# A nanobody against a PqqD family protein

An exposed β-strand poses a particular chemical problem. Its backbone amides need hydrogen-bond partners once water is displaced, and the side chains around it must be accommodated without disturbing that geometry. The site on our target, a PqqD family protein from Eubacteriales, offers such a strand, flanked by helices and a hairpin.

Target sequence: MKIKDGFIYRQVAGQHVVIPVGENIADFNGIVNLNETAAFMWLKLQEGSSQEQLVAALQNEFDVDAQQALQDVAAFVQDLRELKAIADE

Starting nanobody (VHH): QVQLVESGGGLVQPGGSLRLSCVDSRSISRITLMNWYRQAPGKERELVAALNSGGDTEYADSVKGRFTISRDNAKNTVYLQMRDLKPEDTAVYYCNLIEEGLISFSPWGQGTQVTVSS

The predicted pose of the binder on its target:
């Protein structure tokens, strides 16, 4: 799984934001805010990651148990698929 | 469903002032980030001002000292006070209010037109 081109990540007043640009505006035209956990996962997915790798990375970086990490990763990936932000290649 | 209504735009002479307002029809309990963006003809949308829930602000260099972002805590209303307006401030201004959460979506509204000309 990897983040598609056409999403701008930046920090604005200390908040993590993502803005769809170009063709990705057709799926959502606005601002997406990510908390600290979600921003960590976004940046890992920009490099490319499996779901299992993302769960392990989340547990290594944050003080979360495996069940919470699995739930957070699953929910985040679901939201990104609805945004059509993930390339499966 | 999120609906943002920007208002307060208009035609103004150089050196004039306007106050833009942004009202969100949602009854949301926590706003983590409040933004104003603008888009001039033929230009990309750019950040103008931001205010987070902790009171931290960020301004574009081109508007520092002239524009002030603020919030009415009781109404989920965000203001952009614009002073010493210049022709280069001519644009459609967009507000964006972002709810706290793992991931939050805030669509762009229709915006409000500001035109600065003699």
């Amino acid at each position: 799984m990897k983040i598609k081109d056409g999403f701008i990540y930046r920090q604005v007043a200390g908040q993590h934001v993502v803005i769809p640009v170009g063709e990705n505006i057709a799926d959502f035209n606005g601002i997406v805010n990510l908390n600290e956990t979600a921003a960590f996962m976004w940046l890992k997915l920009q490099e490319g990651s499996s779901q299992e790798q993302l769960v392990a990375a989340l547990q290594n970086e944050f003080d979360v148990d495996a069940q919470q990490a699995l739930q957070d990763v699953a929910a985040f990936v679901q939201d990104l698929r609805e945004l059509k932000a993930i390339a499966d290649e | 469903q999120v609906q943002l209504v920007e208002s307060g735009g208009g035609l103004v002479q150089p050196g004039g002032s306007l106050r833009l307002s942004c009202v969100d029809s949602r009854s949301i309990s926590r706003i983590t980030l409040m933004n104003w963006y603008r888009q001039a003809p033929g230009k990309e949308r750019e950040l103008v001002a931001a205010l987070n829930s902790g009171g931290d602000t960020e301004y574009a260099d081109s508007v520092k000292g002239r524009f002030t972002i603020s919030r009415d805590n009781a109404k989920n209303t965000v203001y952009l006070q614009m002073r010493d307006l210049k022709p280069e401030d001519t644009a459609v201004y967009y507000c964006n209010l972002i709810e706290e959460g793992l991931i939050s979506f805030s669509p762009w509204g229709q915006g409000t037109q500001v035109t600065v000309s003699s």

Residues are numbered sequentially along each chain, not by an antibody scheme. The structures and the effect of each substitution are computed predictions, not measurements.

In the starting model, binder CDR3 runs alongside the target strand: the backbones of L102, S104 and S106 pair with target N35, N33 and I31. CDR1 and CDR2 face the target hairpin, from R10 to Q15. Each candidate is built on the running best and compared with it. Below, residues belong to the binder unless marked as the target's.

## L33I

L33I is disfavored by the calculation. In CDR1, leucine touches target V12 and Q15, whereas isoleucine keeps only Q15. The salt bridge from E58 to target R10 also goes, as does the hydrogen bond from N52 to the target A13 backbone. Branching nearer the backbone may change how the hairpin sits.

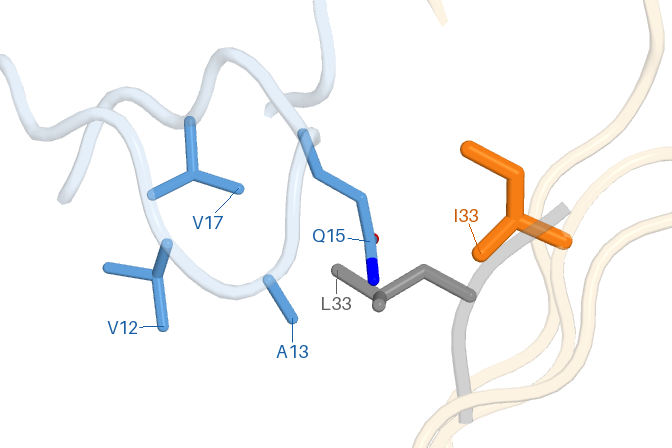
L33I near target V12 and Q15, with the old side chain gray, the new one orange and target residues blue. Each close-up shows one of several predicted models, with close polar atoms joined by dashes; the description keeps to bonds found in a majority of the models.

## E58K/L102E

E58K/L102E brings a large predicted loss, and the model finds no reliable placement for the binder. Lysine in CDR2 would put a positive charge where glutamate paired with target R10. Glutamate in CDR3 would replace leucine's contact with target T37 and A38 by a negative charge near target D72. Either could be responsible.

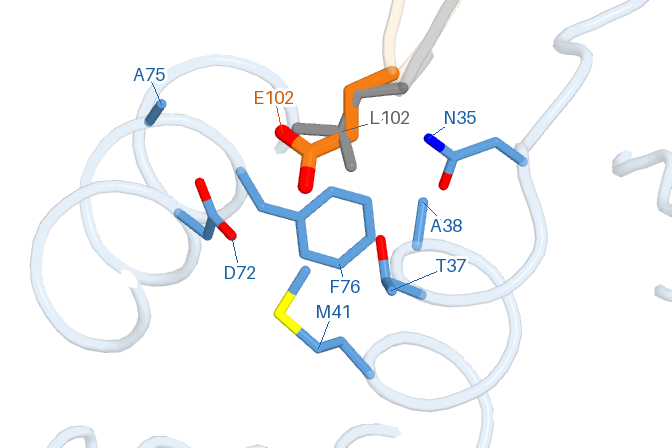
L102E beside target T37, A38 and D72.

## I98A/L102P

The calculation favors I98A/L102P, which becomes the running best. Both positions lie in CDR3. Alanine gives up isoleucine's contact with target I31 but still touches target N33, which gains a hydrogen bond from S106. Proline keeps the backbone bond to target N35 while losing target T37 and A38. This pair alone cannot tell us which substitution helps.

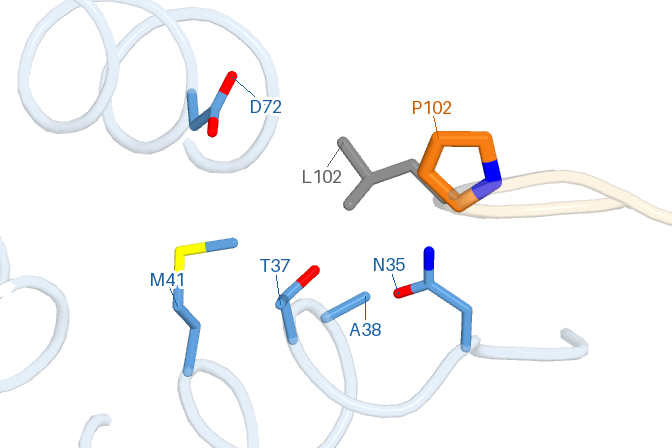
L102P near target N35, T37 and A38.

## A50L

A50L gives a predicted loss. This CDR2 alanine only grazes target V12 and A13, and leucine adds little beyond brushing target Q15. Meanwhile L33, Y37 and L47 lose contact with target V12, I19 and R10, respectively. The extra bulk seems to displace its neighbors from the target.

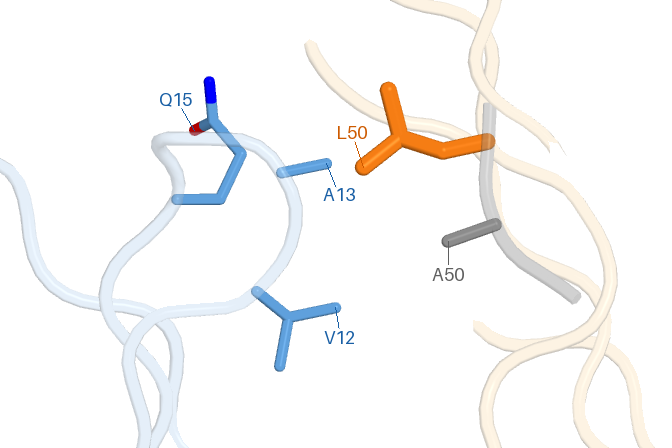
A50L facing target V12, A13 and Q15.

## L33I with I98A/L102P in place

On this background, L33I is disfavored. Isoleucine again keeps target Q15 and loses V12, and framework Y37 again parts from target I19. The repetition suggests that leucine's shape matters, since the two isomers are similarly hydrophobic.

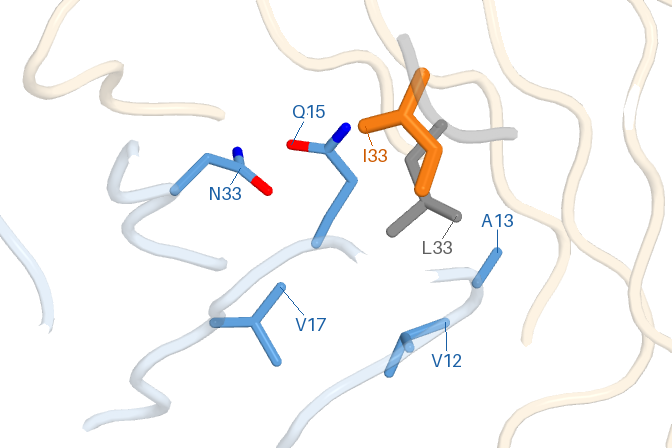
L33I beside target V12, Q15 and V17.

## P102L

P102L yields a predicted gain and is carried forward. The restored leucine keeps the backbone bond to target N35 and again covers target T37 and A38 on the helix.

The running best now differs from the start only by I98A, so that substitution is beneficial alone and evidently outweighed a cost from proline. A smaller residue at 98 may let CDR3 settle more closely against the strand.

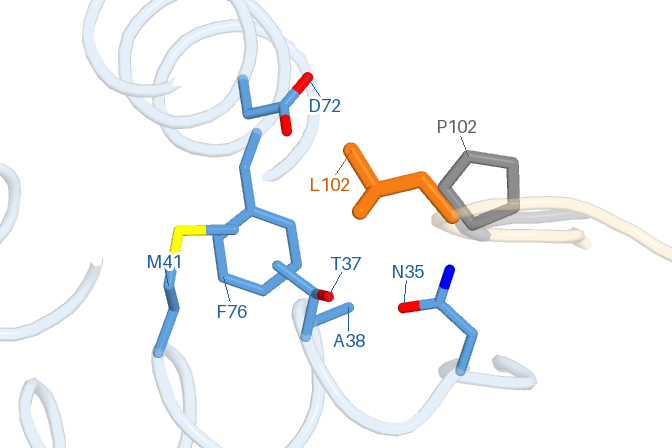
P102L near target N35, T37 and A38.

## I103V

I103V leaves the prediction essentially unchanged and is not adopted. One carbon shorter, this CDR3 side chain loses target V32 but retains L34, F76 and D79. L102 picks up target D72 and F105 picks up target D79, which may compensate.

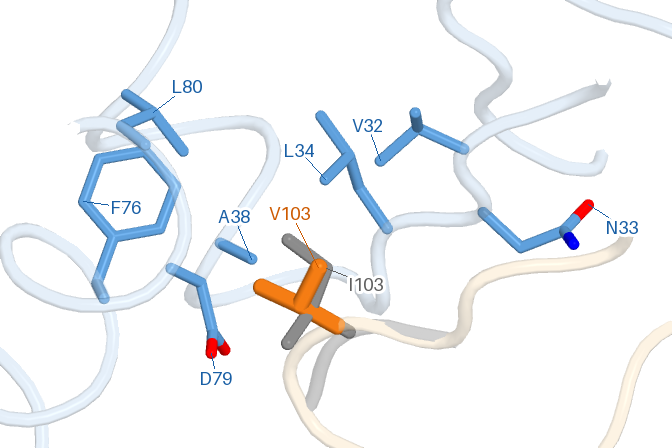
I103V among target V32, L34, F76 and D79.

## N35F/A98Y

The calculation strongly disfavors N35F/A98Y and gives no dependable bound structure. Binder N35, in CDR1, lies only lightly against target V12 and I31, while A98 touches target N33. Aromatic rings at both positions could crowd the strand, though their separate effects are unknown.

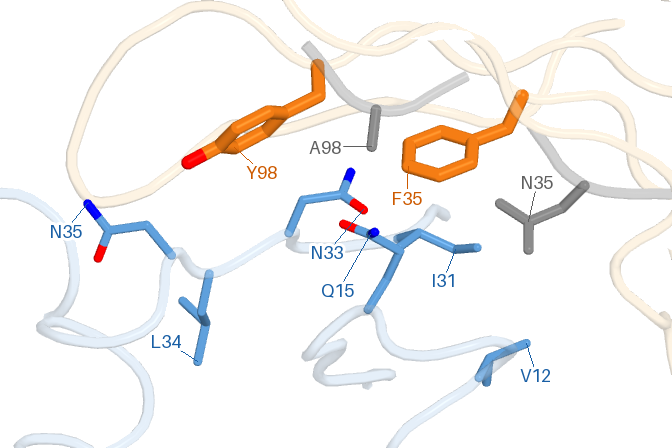
Binder N35F and A98Y near target V12, I31 and N33.

## N52G/L97K

For N52G/L97K, the predicted loss is large. Glycine removes the CDR2 side chain that hydrogen-bonds to the target A13 backbone. In CDR3, position 97 previously had no steady contact and now makes a hydrogen bond to target N33 involving the backbone, while S106 loses its bond to that side chain. The missing CDR2 bond is a plausible cause, but lysine may also disturb the loop.

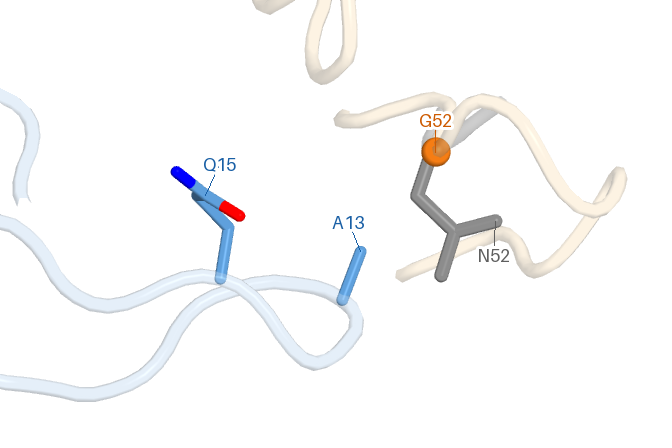
N52G near target A13 and Q15.

## N96F/L102I

N96F/L102I is heavily disfavored, leaving the binder's position uncertain. N96, at the base of CDR3, rests against target I31, where a phenyl ring may not fit. Isoleucine also reshapes the side chain that covered target T37 and A38. With no trustworthy structure, both explanations remain conjecture.

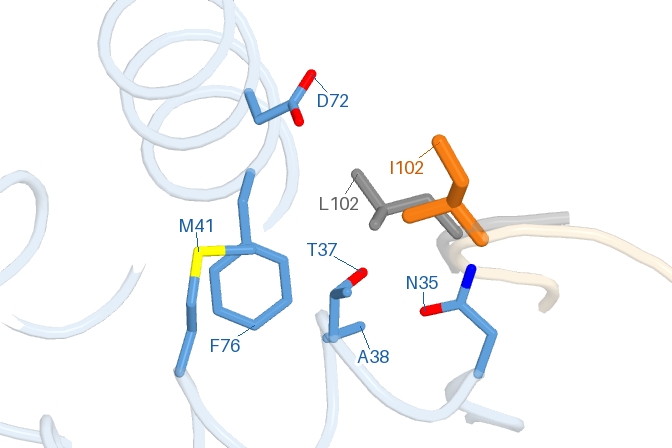
L102I near target N35, T37 and A38.

## L33V/N96R

A large predicted loss follows L33V/N96R, again without a credible complex. Valine shortens the side chain that reached target V12, and arginine brings a long, charged group toward hydrophobic target I31. Both are chemically awkward, and this candidate cannot separate them.

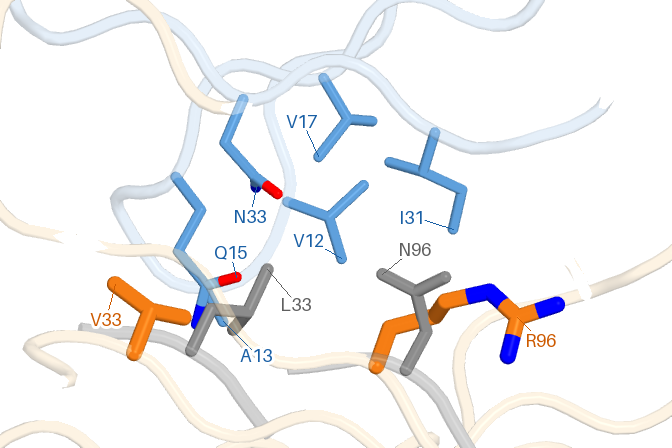
L33V and N96R near target V12, Q15 and I31.

## L102N/F105I

L102N/F105I is strongly disfavored. Asparagine retains the backbone pairing and adds a hydrogen bond to target N35, but leaves target T37 and A38. Further along CDR3, isoleucine keeps target F28 and L83 but loses the V32 contact that phenylalanine made. I103 and P107 also lose target F76 and F28, respectively. The added polar bond apparently cannot repay so much nonpolar contact.

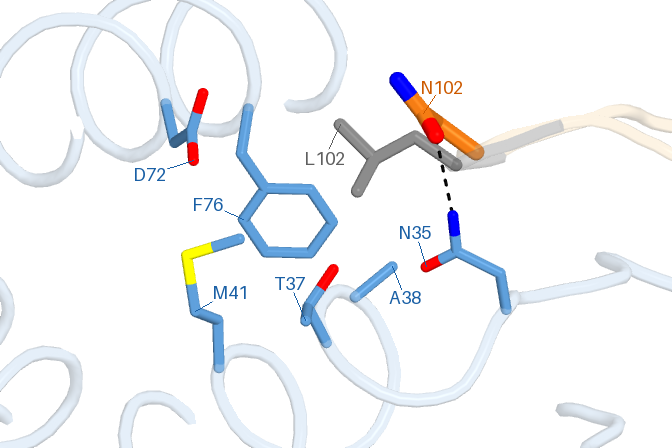
L102N beside target N35, T37 and A38.

## D56Y/S106G

With D56Y/S106G comes a predicted loss. CDR2 position 56 only skims target A13 with either side chain. Glycine at 106 preserves the backbone bond to target I31 but has no hydroxyl for target N33, and it makes the strand more flexible. The contacts point toward S106G, although it is not tested alone.

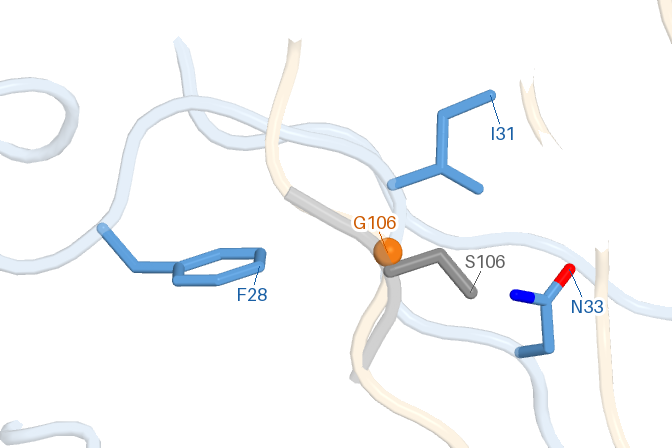
S106G near target F28, I31 and N33.

## T32I/A50P

The calculation disfavors T32I/A50P by a wide margin. In CDR1, threonine's now faint contact with target Q15 disappears with isoleucine. Proline at 50 presses against target A13, but L33 loses target V12 and N52 loses its bond to the target A13 backbone. Proline lacks an amide hydrogen and may distort the CDR2 strand, though T32I could contribute.

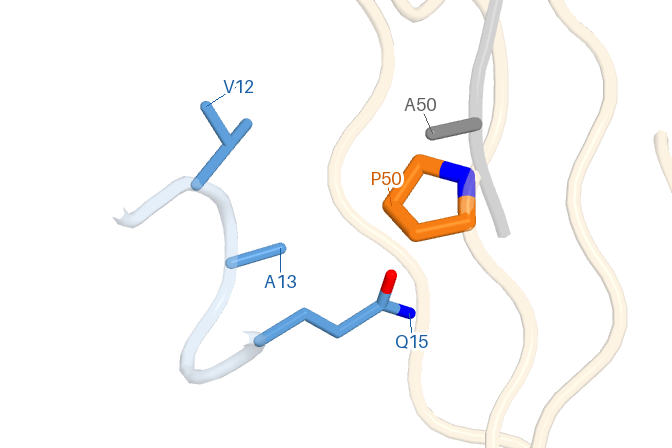
A50P facing target V12, A13 and Q15.

## L33T

L33T produces a large predicted loss. Threonine hydrogen-bonds to target Q15 but abandons V12, and the salt bridge from E58 to target R10 disappears. Like isoleucine, threonine is β-branched, and it is also shorter and polar. Both results fit a need for leucine's nonpolar reach toward the hairpin.

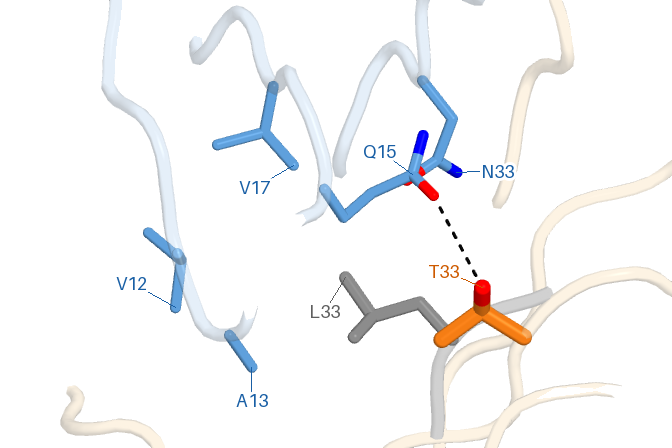
L33T beside target V12, Q15 and V17.

## T32E/L102I

T32E/L102I is disfavored. Glutamate lies against target Q15 and hydrogen-bonds to it. Isoleucine keeps the backbone pairing but contacts target N35 instead of T37 and A38, and I103 loses target F76. Weaker contact with the helices may outweigh the new bond. Because L102I permits a defined complex here, N96F becomes the likelier cause of the earlier uncertain placement.

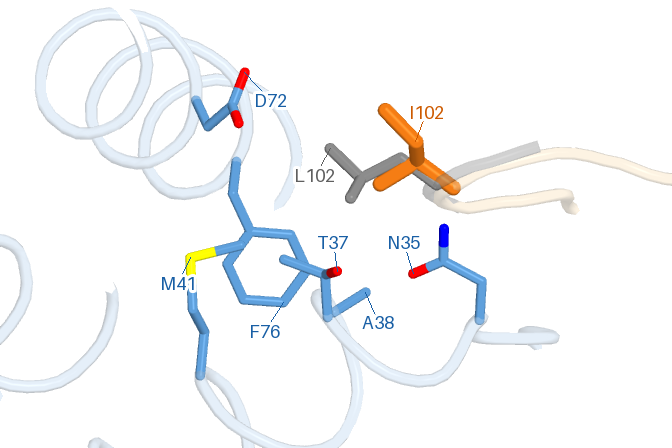
L102I alongside target N35, T37, A38 and F76.

## E58D/L102Q

The result for E58D/L102Q is a predicted loss. Aspartate keeps the charge and the bond to the target A13 backbone, but the salt bridge to target R10 is gone, probably for lack of reach. Glutamine bonds to the target D72 backbone and touches target F76, yet gives up T37 and A38. Either change could explain the decline.

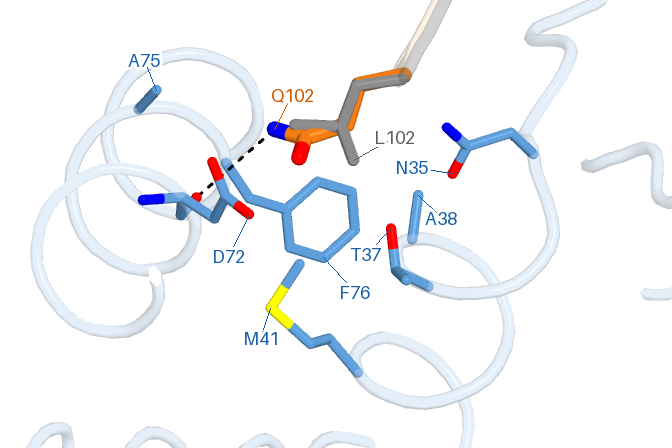
L102Q near target T37, A38, D72 and F76.

## I103V/S104T

I103V/S104T is favored by the calculation and becomes the running best. Valine shifts the contacts just as it did alone. Threonine preserves the backbone pairing with target N33, although a further hydrogen bond that serine made there is lost.

Since I103V alone was neutral, the gain points to S104T, at least alongside valine. The contacts do not explain it, but threonine's preference for β-strands might help hold CDR3 in its pairing conformation.

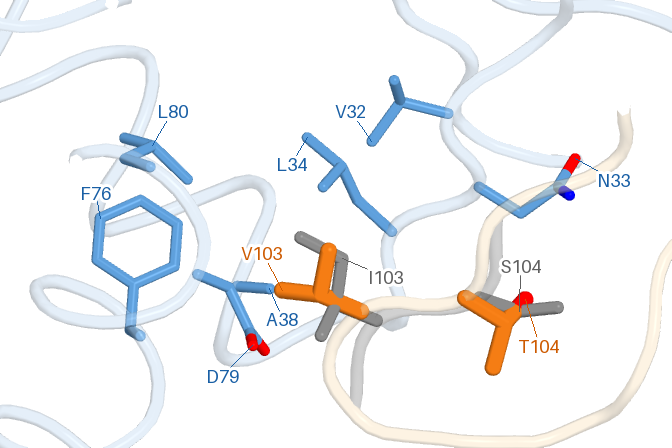
I103V and S104T near target N33, L34, F76 and D79.

## What the target asks of a binder

The best design overall carries I98A/I103V/S104T. The calculation favors it greatly over the start and models its interface with confidence.

Final sequence: QVQLVESGGGLVQPGGSLRLSCVDSRSISRITLMNWYRQAPGKERELVAALNSGGDTEYADSVKGRFTISRDNAKNTVYLQMRDLKPEDTAVYYCNLAEEGLVTFSPWGQGTQVTVSS

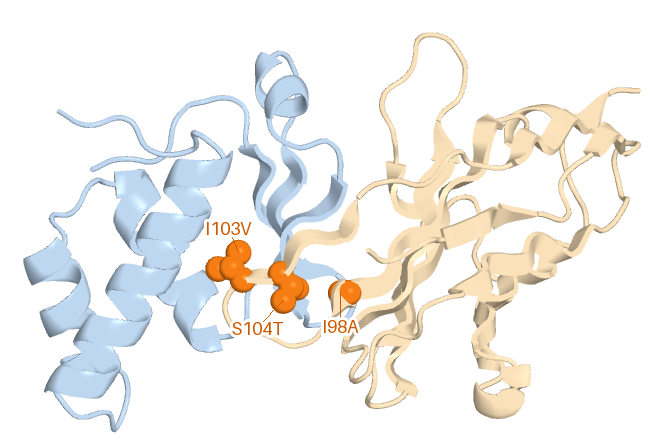
The final complex, with the target pale blue, the binder pale orange and side chains that differ from the start as orange spheres.

The predictions favor an extended CDR3 whose positions 102, 104 and 106 pair with the backbone of target N35, N33 and I31, continued by framework W108 at target N29. Threonine suits 104, serine at 106 offers a hydroxyl to target N33, and alanine is preferred to isoleucine at 98.

Beside this strand, the favored side chains are nonpolar: leucine at 102 against target T37 and A38, valine or isoleucine at 103 against target L34 and F76, and phenylalanine at 105 against target F28, V32 and L83.

At the hairpin, the models favor leucine at 33 for target V12 and a small residue at 50. They also support keeping N52 for the target A13 backbone and E58 for target R10, though these positions changed only in paired substitutions.

The predictions argue against β-branching at 33, bulk at 50 and proline at 102. Less certainly, they discourage large side chains at 35, 96 and 98. Above all, they caution against trading nonpolar contact for a new hydrogen bond, an exchange that repeatedly accompanies a predicted loss at this site.